The starting design is a 74-residue minibinder modeled against a DUF5063 domain-containing protein from Chitinophagaceae.

Target sequence: MTDTKPLPIDEILRTKEFKSFVECAENFCLFIEKGTADAEKEFLIATQYHLLTLYNLGRNLPSVQLETDTEFDVKLDDKEMKAQLQLIANRVPFSYYWAVLNPVDLNNLAETGTGDLVDDLGDIYKDLKEALILHDKSEIGAMENAIFQFKFGYDNHWGEHCIEALYAIHHYLSQNR

Starting binder sequence: RLDNYNQEDLNVLFAAFKRAKYARRKGLSDEEIAEILRAEYGEEIYRMFAKYLGWLPADDEDRRVLRRVLRFMR

Backbone model:
């Protein structure tokens, strides 16, 4: 974290940038939860829009200094998450694709691996949904943790999945006009 | 009483644990991984990995830090 003073939590919550991100995260989660008769190509095109918007708005997420010691253990039910993954799997035309792991580490960690579009979307959904539940608790400590989880996840988890999924979707759409 | 983990520290810890995950996938033992982390990330990261493994005792702050980082580790 830089030594610049981060904004107080209540100021962050009021910014247009953060509100736009939260709305985008909510819309993505509702889109995933919908279950639907959309054609697979239409589903991918809509997914592409959501992921681009999430990733772009995620760039503006602020770092926070976690001041509360209270932990809010929000975790989606495993049974519900498994059902959600199955709904995603039913909507995509493919799951697996070739990926490069650690693509910038040219010394000894970069390798090919198997990407999984269902897993990408599920992980993004899980991360965002859990943070939204915290955000909605209307307690300052929970909101602090929600902002932290949005930003930390952007840097280290769901943001990477956005890029991986976009890569796979782009290639699929290009090859399956 | 130092508040030892800001956002960048947590990012570094996550990177180290991700490094450990890939090393384990390649078949390295926890002892081999720990030495890699010590060499690449330093003693403090090594100690946090050791606390995660149960080799060193973890206090409440250590456990909070680990839970925050590991939530995002699949």

The binder rests on the target through its first and fourth helices. Its L10, F14 and F72 gather around the target's F152, while its lysines and arginines pair with surrounding acidic residues. All structures and binding effects here are computed predictions, not measurements.

Q: What happens with V to P at position 69?

A: The replacement is predicted to be damaging. The binder's V69, in helix 4, only grazes the target's F152, and with proline no reliable binding pose emerges. Proline lacks a backbone NH, so it probably distorts the helix that presents the binder's R68, R71 and F72.

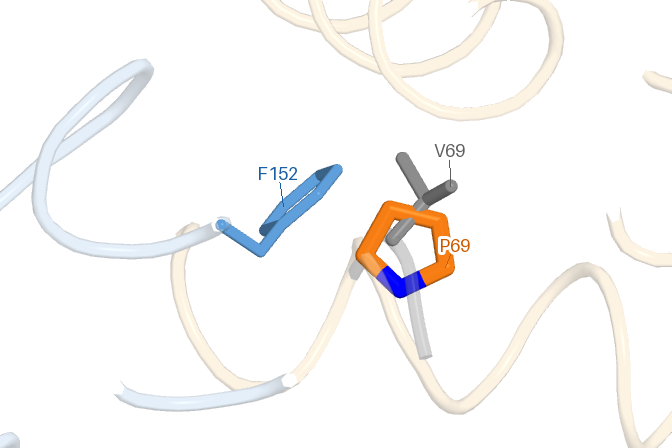
V to P at position 69 near target F152, with the old side chain gray, the new one orange and target residues blue. The close-ups each come from a single predicted structure, whose polar contacts are dashed; the text follows the consensus of the predictions, so the two can differ.

Q: How does F to Q at position 14 fare?

A: This change is predicted to be damaging. The binder's F14, in helix 1, lies against the target's F152 and N156. With glutamine the model cannot settle on a placement, perhaps because a flexible amide substitutes poorly for the ring here.

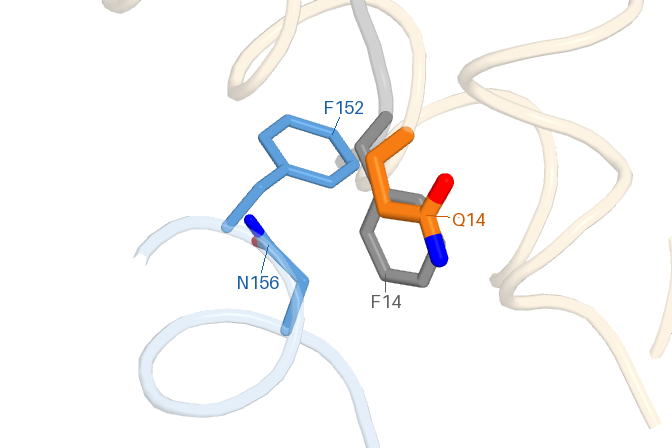
F to Q at position 14, with target F152 and N156.

Q: What about R to Q at position 64?

A: It is predicted to be tolerated. In helix 4, the binder's R64 forms a salt bridge with the target's D69 and leans on its E71. Glutamine instead hydrogen bonds to the D69 backbone, which may compensate, while the binder's R68 leaves the target's F148. The starting design stays.

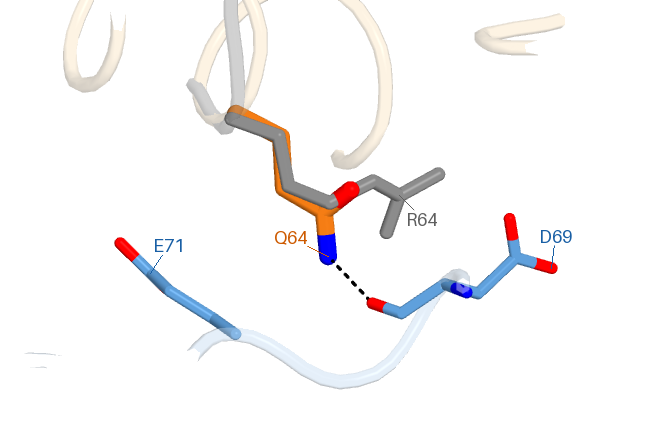
R to Q at position 64, with target D69 and E71.

Q: What does R to M at position 25 do?

A: Methionine is predicted to be tolerated, without a gain. The binder's R25, in helix 1, just brushes the target's L101, and methionine finds no lasting partner, so little seems to be at stake. The binder's R68 again loses touch with the target's F148.

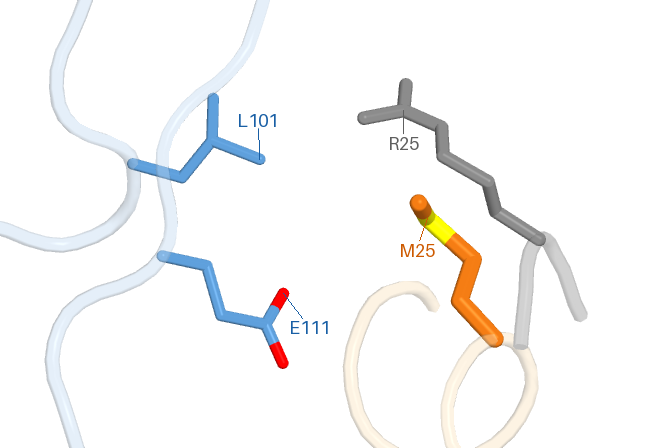
R to M at position 25, with target L101 and E111.

Q: How does the design take N to Q at position 6?

A: The swap is predicted to be neutral. The binder's N6, in the loop before helix 1, skims the target's M1 and Q65. The longer amide skims only Q65, adding nothing substantial.

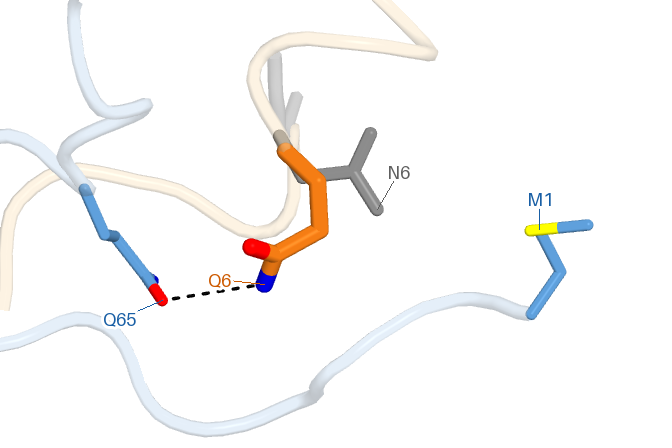
N to Q at position 6, with target M1 and Q65.

Q: What comes of F to L at position 14?

A: Leucine is predicted to be severely damaging. Where the binder's ring meets the target's F152 and N156, leucine yields no dependable pose. Hydrophobicity alone is evidently not enough, and its branched shape may fit badly. The starting sequence remains the best design so far.

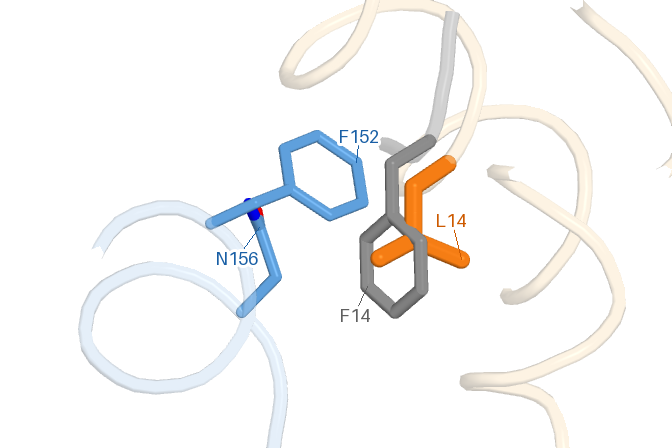
F to L at position 14, with target F152 and N156.

Q: And N to K at position 11?

A: This round's replacement is predicted to be damaging. The binder's N11, in helix 1, hydrogen bonds to the target's N156, and with lysine the complex has no well-defined arrangement. A charge may be hard to accommodate beside the target's F152, even with its acidic D155 nearby.

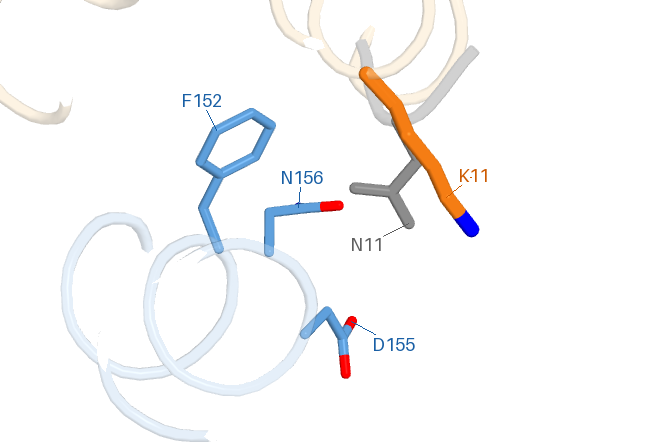
N to K at position 11, with target F152, D155 and N156.

Q: What is the effect of Q to Y at position 7?

A: Tyrosine is predicted to be strongly advantageous. The binder's Q7, early in helix 1, touches the target's S63 and F148. Tyrosine keeps both, extends onto K151 and F152, and hydrogen bonds to their backbones and to D155. A ring tipped with a hydroxyl seems well suited to this aromatic patch with a polar edge. Meanwhile the binder's R68 trades the target's F148 for a hydrogen bond to its T68 backbone. This becomes the best design so far, and Y7 is carried forward.

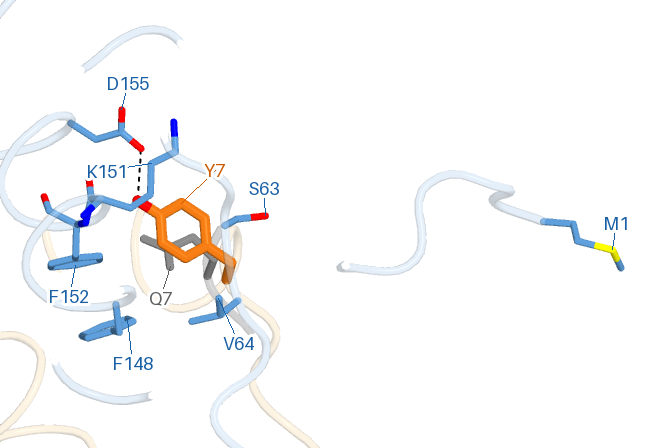
Q to Y at position 7, with target S63, F148, K151, F152 and D155.

Q: Where does K to R at position 26 lead?

A: Arginine is predicted to be tolerated. In the design carrying Y7, the binder's K26 in helix 1 only lightly meets the target's N108 and E111. Arginine keeps the charge and also brushes L109, but makes no firm interaction. Lysine stays.

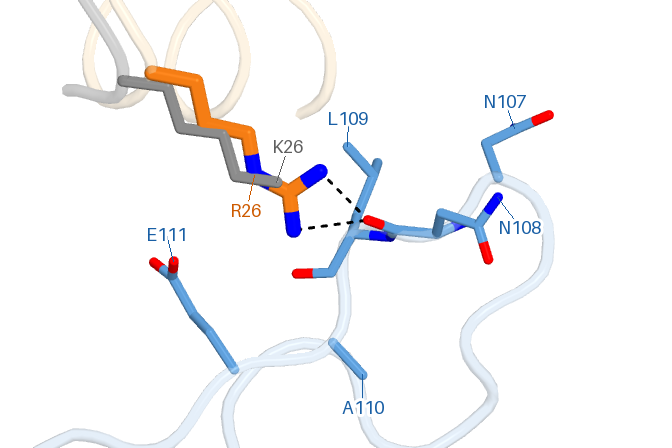
K to R at position 26, with target N108, L109 and E111.

Q: What results from N to D at position 6?

A: The effect is predicted to be neutral. Aspartate, like asparagine, only grazes the target's Q65 from this binder loop. Far along the chain, the binder's R74 gains a salt bridge with the target's D127, but with no overall benefit, so the change is dropped.

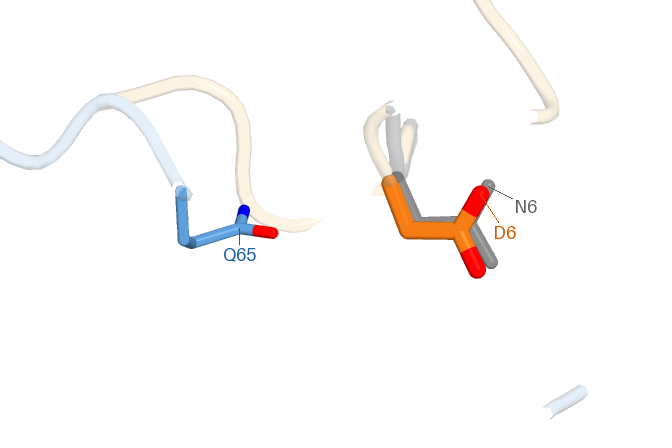
N to D at position 6, with target Q65.

Q: How does F to S at position 14 turn out?

A: Serine is predicted to be tolerated. It gives up the ring's packing against the target's F152 and N156 but hydrogen bonds to N156. The binder's K18 also engages N156 and its R25 settles on the target's L101, while its V69 leaves F152.

The contacts do not fully explain why serine passes where glutamine and leucine suffer. Its small size may let neighbors adjust, or the binder's Y7, absent in those rounds, may cushion the loss. F14 is retained.

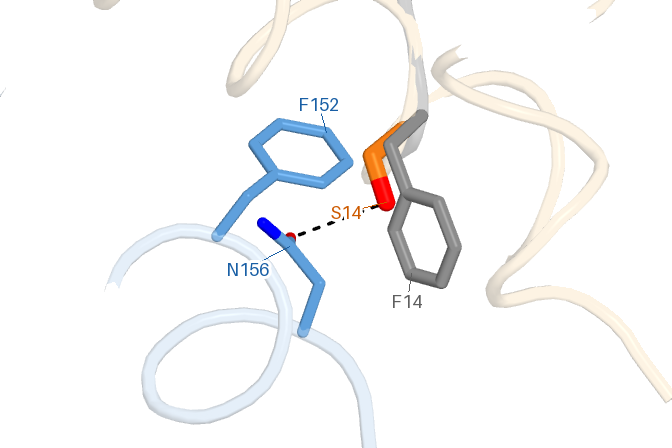
F to S at position 14, with target F152 and N156.

Q: What follows from Y to R at position 5?

A: This replacement is predicted to be advantageous. The binder's Y5, in the opening loop, hydrogen bonds through its backbone to the target's Q65. Arginine keeps that bond, pairs backbones with the target's L66, lies along L66 and T68, and forms a salt bridge with D69. Its long stem and positive tip plausibly fasten the binder's loop to this acidic target loop.

The binder's N4 also gains a hydrogen bond to the target's D69, and its R25 meets the target's L101. In exchange, the binder's E61 nears the like-charged D69, its Y7 and R68 lose their bonds to the target's F152 and T68 backbones respectively, and its V69 slips off F152. R5 joins Y7 in the best design so far.

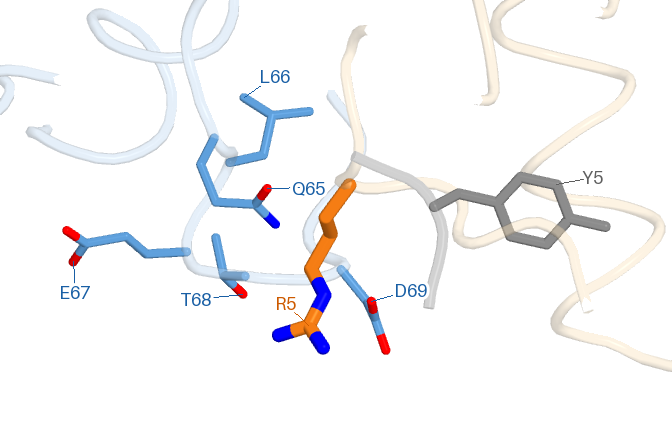
Y to R at position 5, with the old binder laid onto the new pose beside target Q65, L66, T68 and D69.

Q: What does N to M at position 11 bring?

A: Methionine is predicted to be tolerated. It exchanges the binder's hydrogen bond to the target's N156 for packing against F152, D155 and N156, apparently an even trade. Being uncharged may help it fit where lysine does not, although lysine is tested without Y7 and R5. N11 stays.

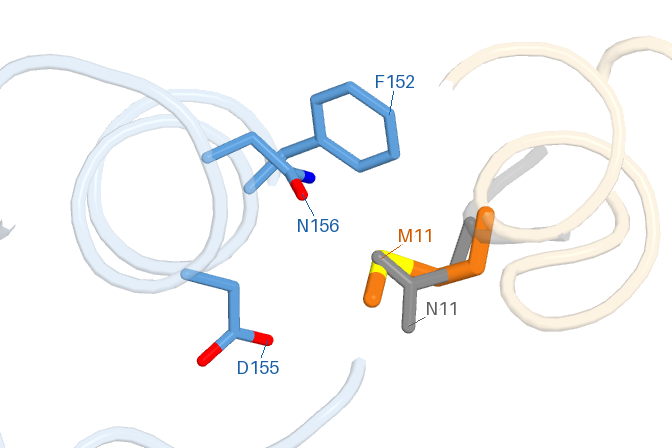
N to M at position 11, with target F152, D155 and N156.

Q: What about R to G at position 74?

A: Removing the side chain is predicted to be tolerated. The binder's terminal R74 forms a salt bridge with the target's D127 and a hydrogen bond with H157, but sits near the positive K126. Glycine merely grazes H157. Attraction and repulsion may roughly cancel here, and arginine is kept.

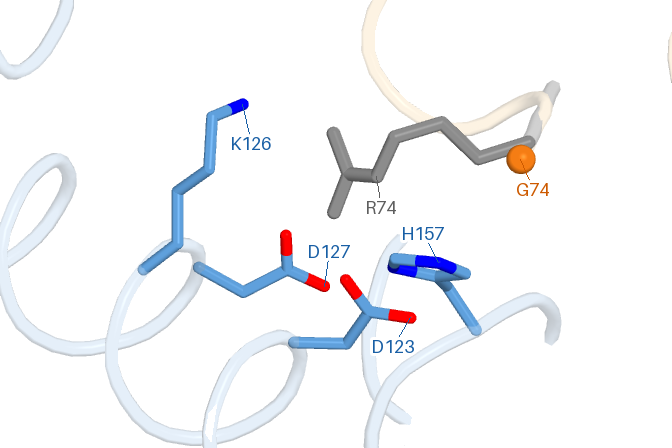
R to G at position 74, with target K126, D127 and H157.

Q: How does N to R at position 6 play out?

A: It is predicted to be neutral. This binder loop position swaps faint contact with the target's Q65 for faint contact with its D3. The binder's R5 and R68 gain hydrogen bonds to the target's loop backbone, while R5 loses its hold on the target's Q65 and T68, and the binder's N4 releases the target's D69. The loop seems to rearrange without benefit, so N6 remains.

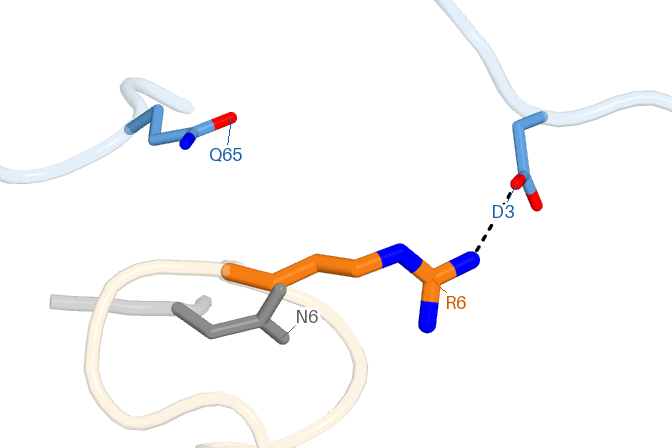
N to R at position 6, with target D3 and Q65.

Q: What happens with R to H at position 64?

A: Histidine is predicted to be tolerated. It still rests on the target's E71 from helix 4 but loses arginine's packing and salt bridge with D69. The binder's R5, Y7 and R68 also lose contacts with the target's D69, K151 backbone and L66, respectively. The contacts do not explain why this costs so little, though glutamine likewise suggests that the charge is dispensable. R64 stays.

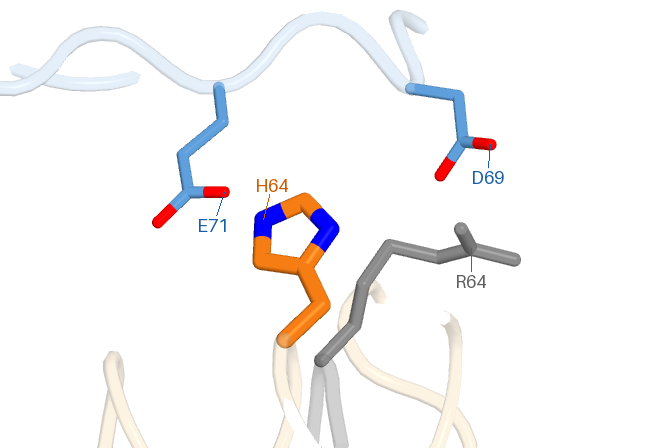
R to H at position 64, with target D69 and E71.

Q: What does R to E at position 19 do?

A: The charge reversal is predicted to be tolerated. The binder's R19, in helix 1, hardly reaches the target's D105, whereas glutamate hydrogen bonds to N107 and rests against L109. The binder's K26 and E40 add hydrogen bonds to the target's A110 backbone and N107, respectively. These peripheral contacts bring no clear predicted gain, and the change is not kept.

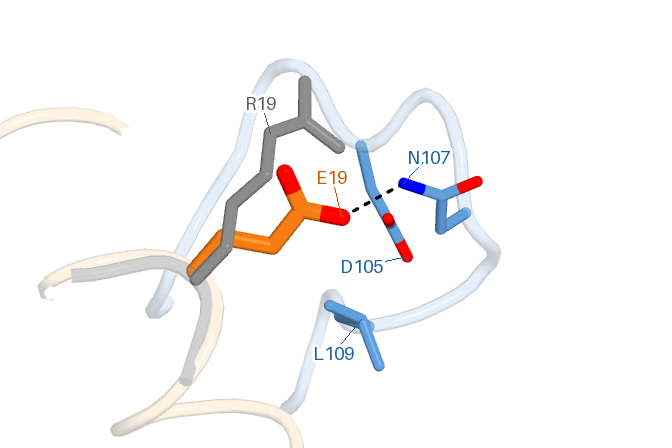
R to E at position 19, with target D105, N107 and L109.

The best design overall carries Q to Y at position 7 and Y to R at position 5. It is predicted to bind far better than the start, with a confidently modeled interface.

Final binder sequence: RLDNRNYEDLNVLFAAFKRAKYARRKGLSDEEIAEILRAEYGEEIYRMFAKYLGWLPADDEDRRVLRRVLRFMR

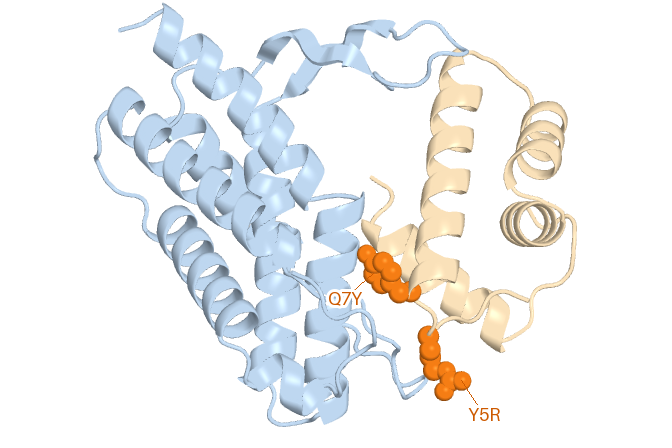
The whole final complex, with the target pale blue, the binder pale orange and the side chains that differ from the start as orange spheres.

For this target, the predictions favor a ring with a hydrogen-bonding tip at binder position 7, covering the target's F148 and F152 and reaching D155. They also favor a long, positive side chain at position 5, lying along the target's loop from Q65 to D69. The binder's hydrophobic L10 and F72 and its charged K18, R67 and R71 support the modeled interface, though no round tests them.

Phenylalanine is the safest choice at binder position 14, with serine acceptable alongside Y7, and position 11 accepts the uncharged asparagine or methionine. Positions 6, 19, 25, 26, 64 and 74 are indifferent to the replacements tried. The predictions argue against leucine or glutamine at 14, lysine at 11 and proline at 69 within helix 4.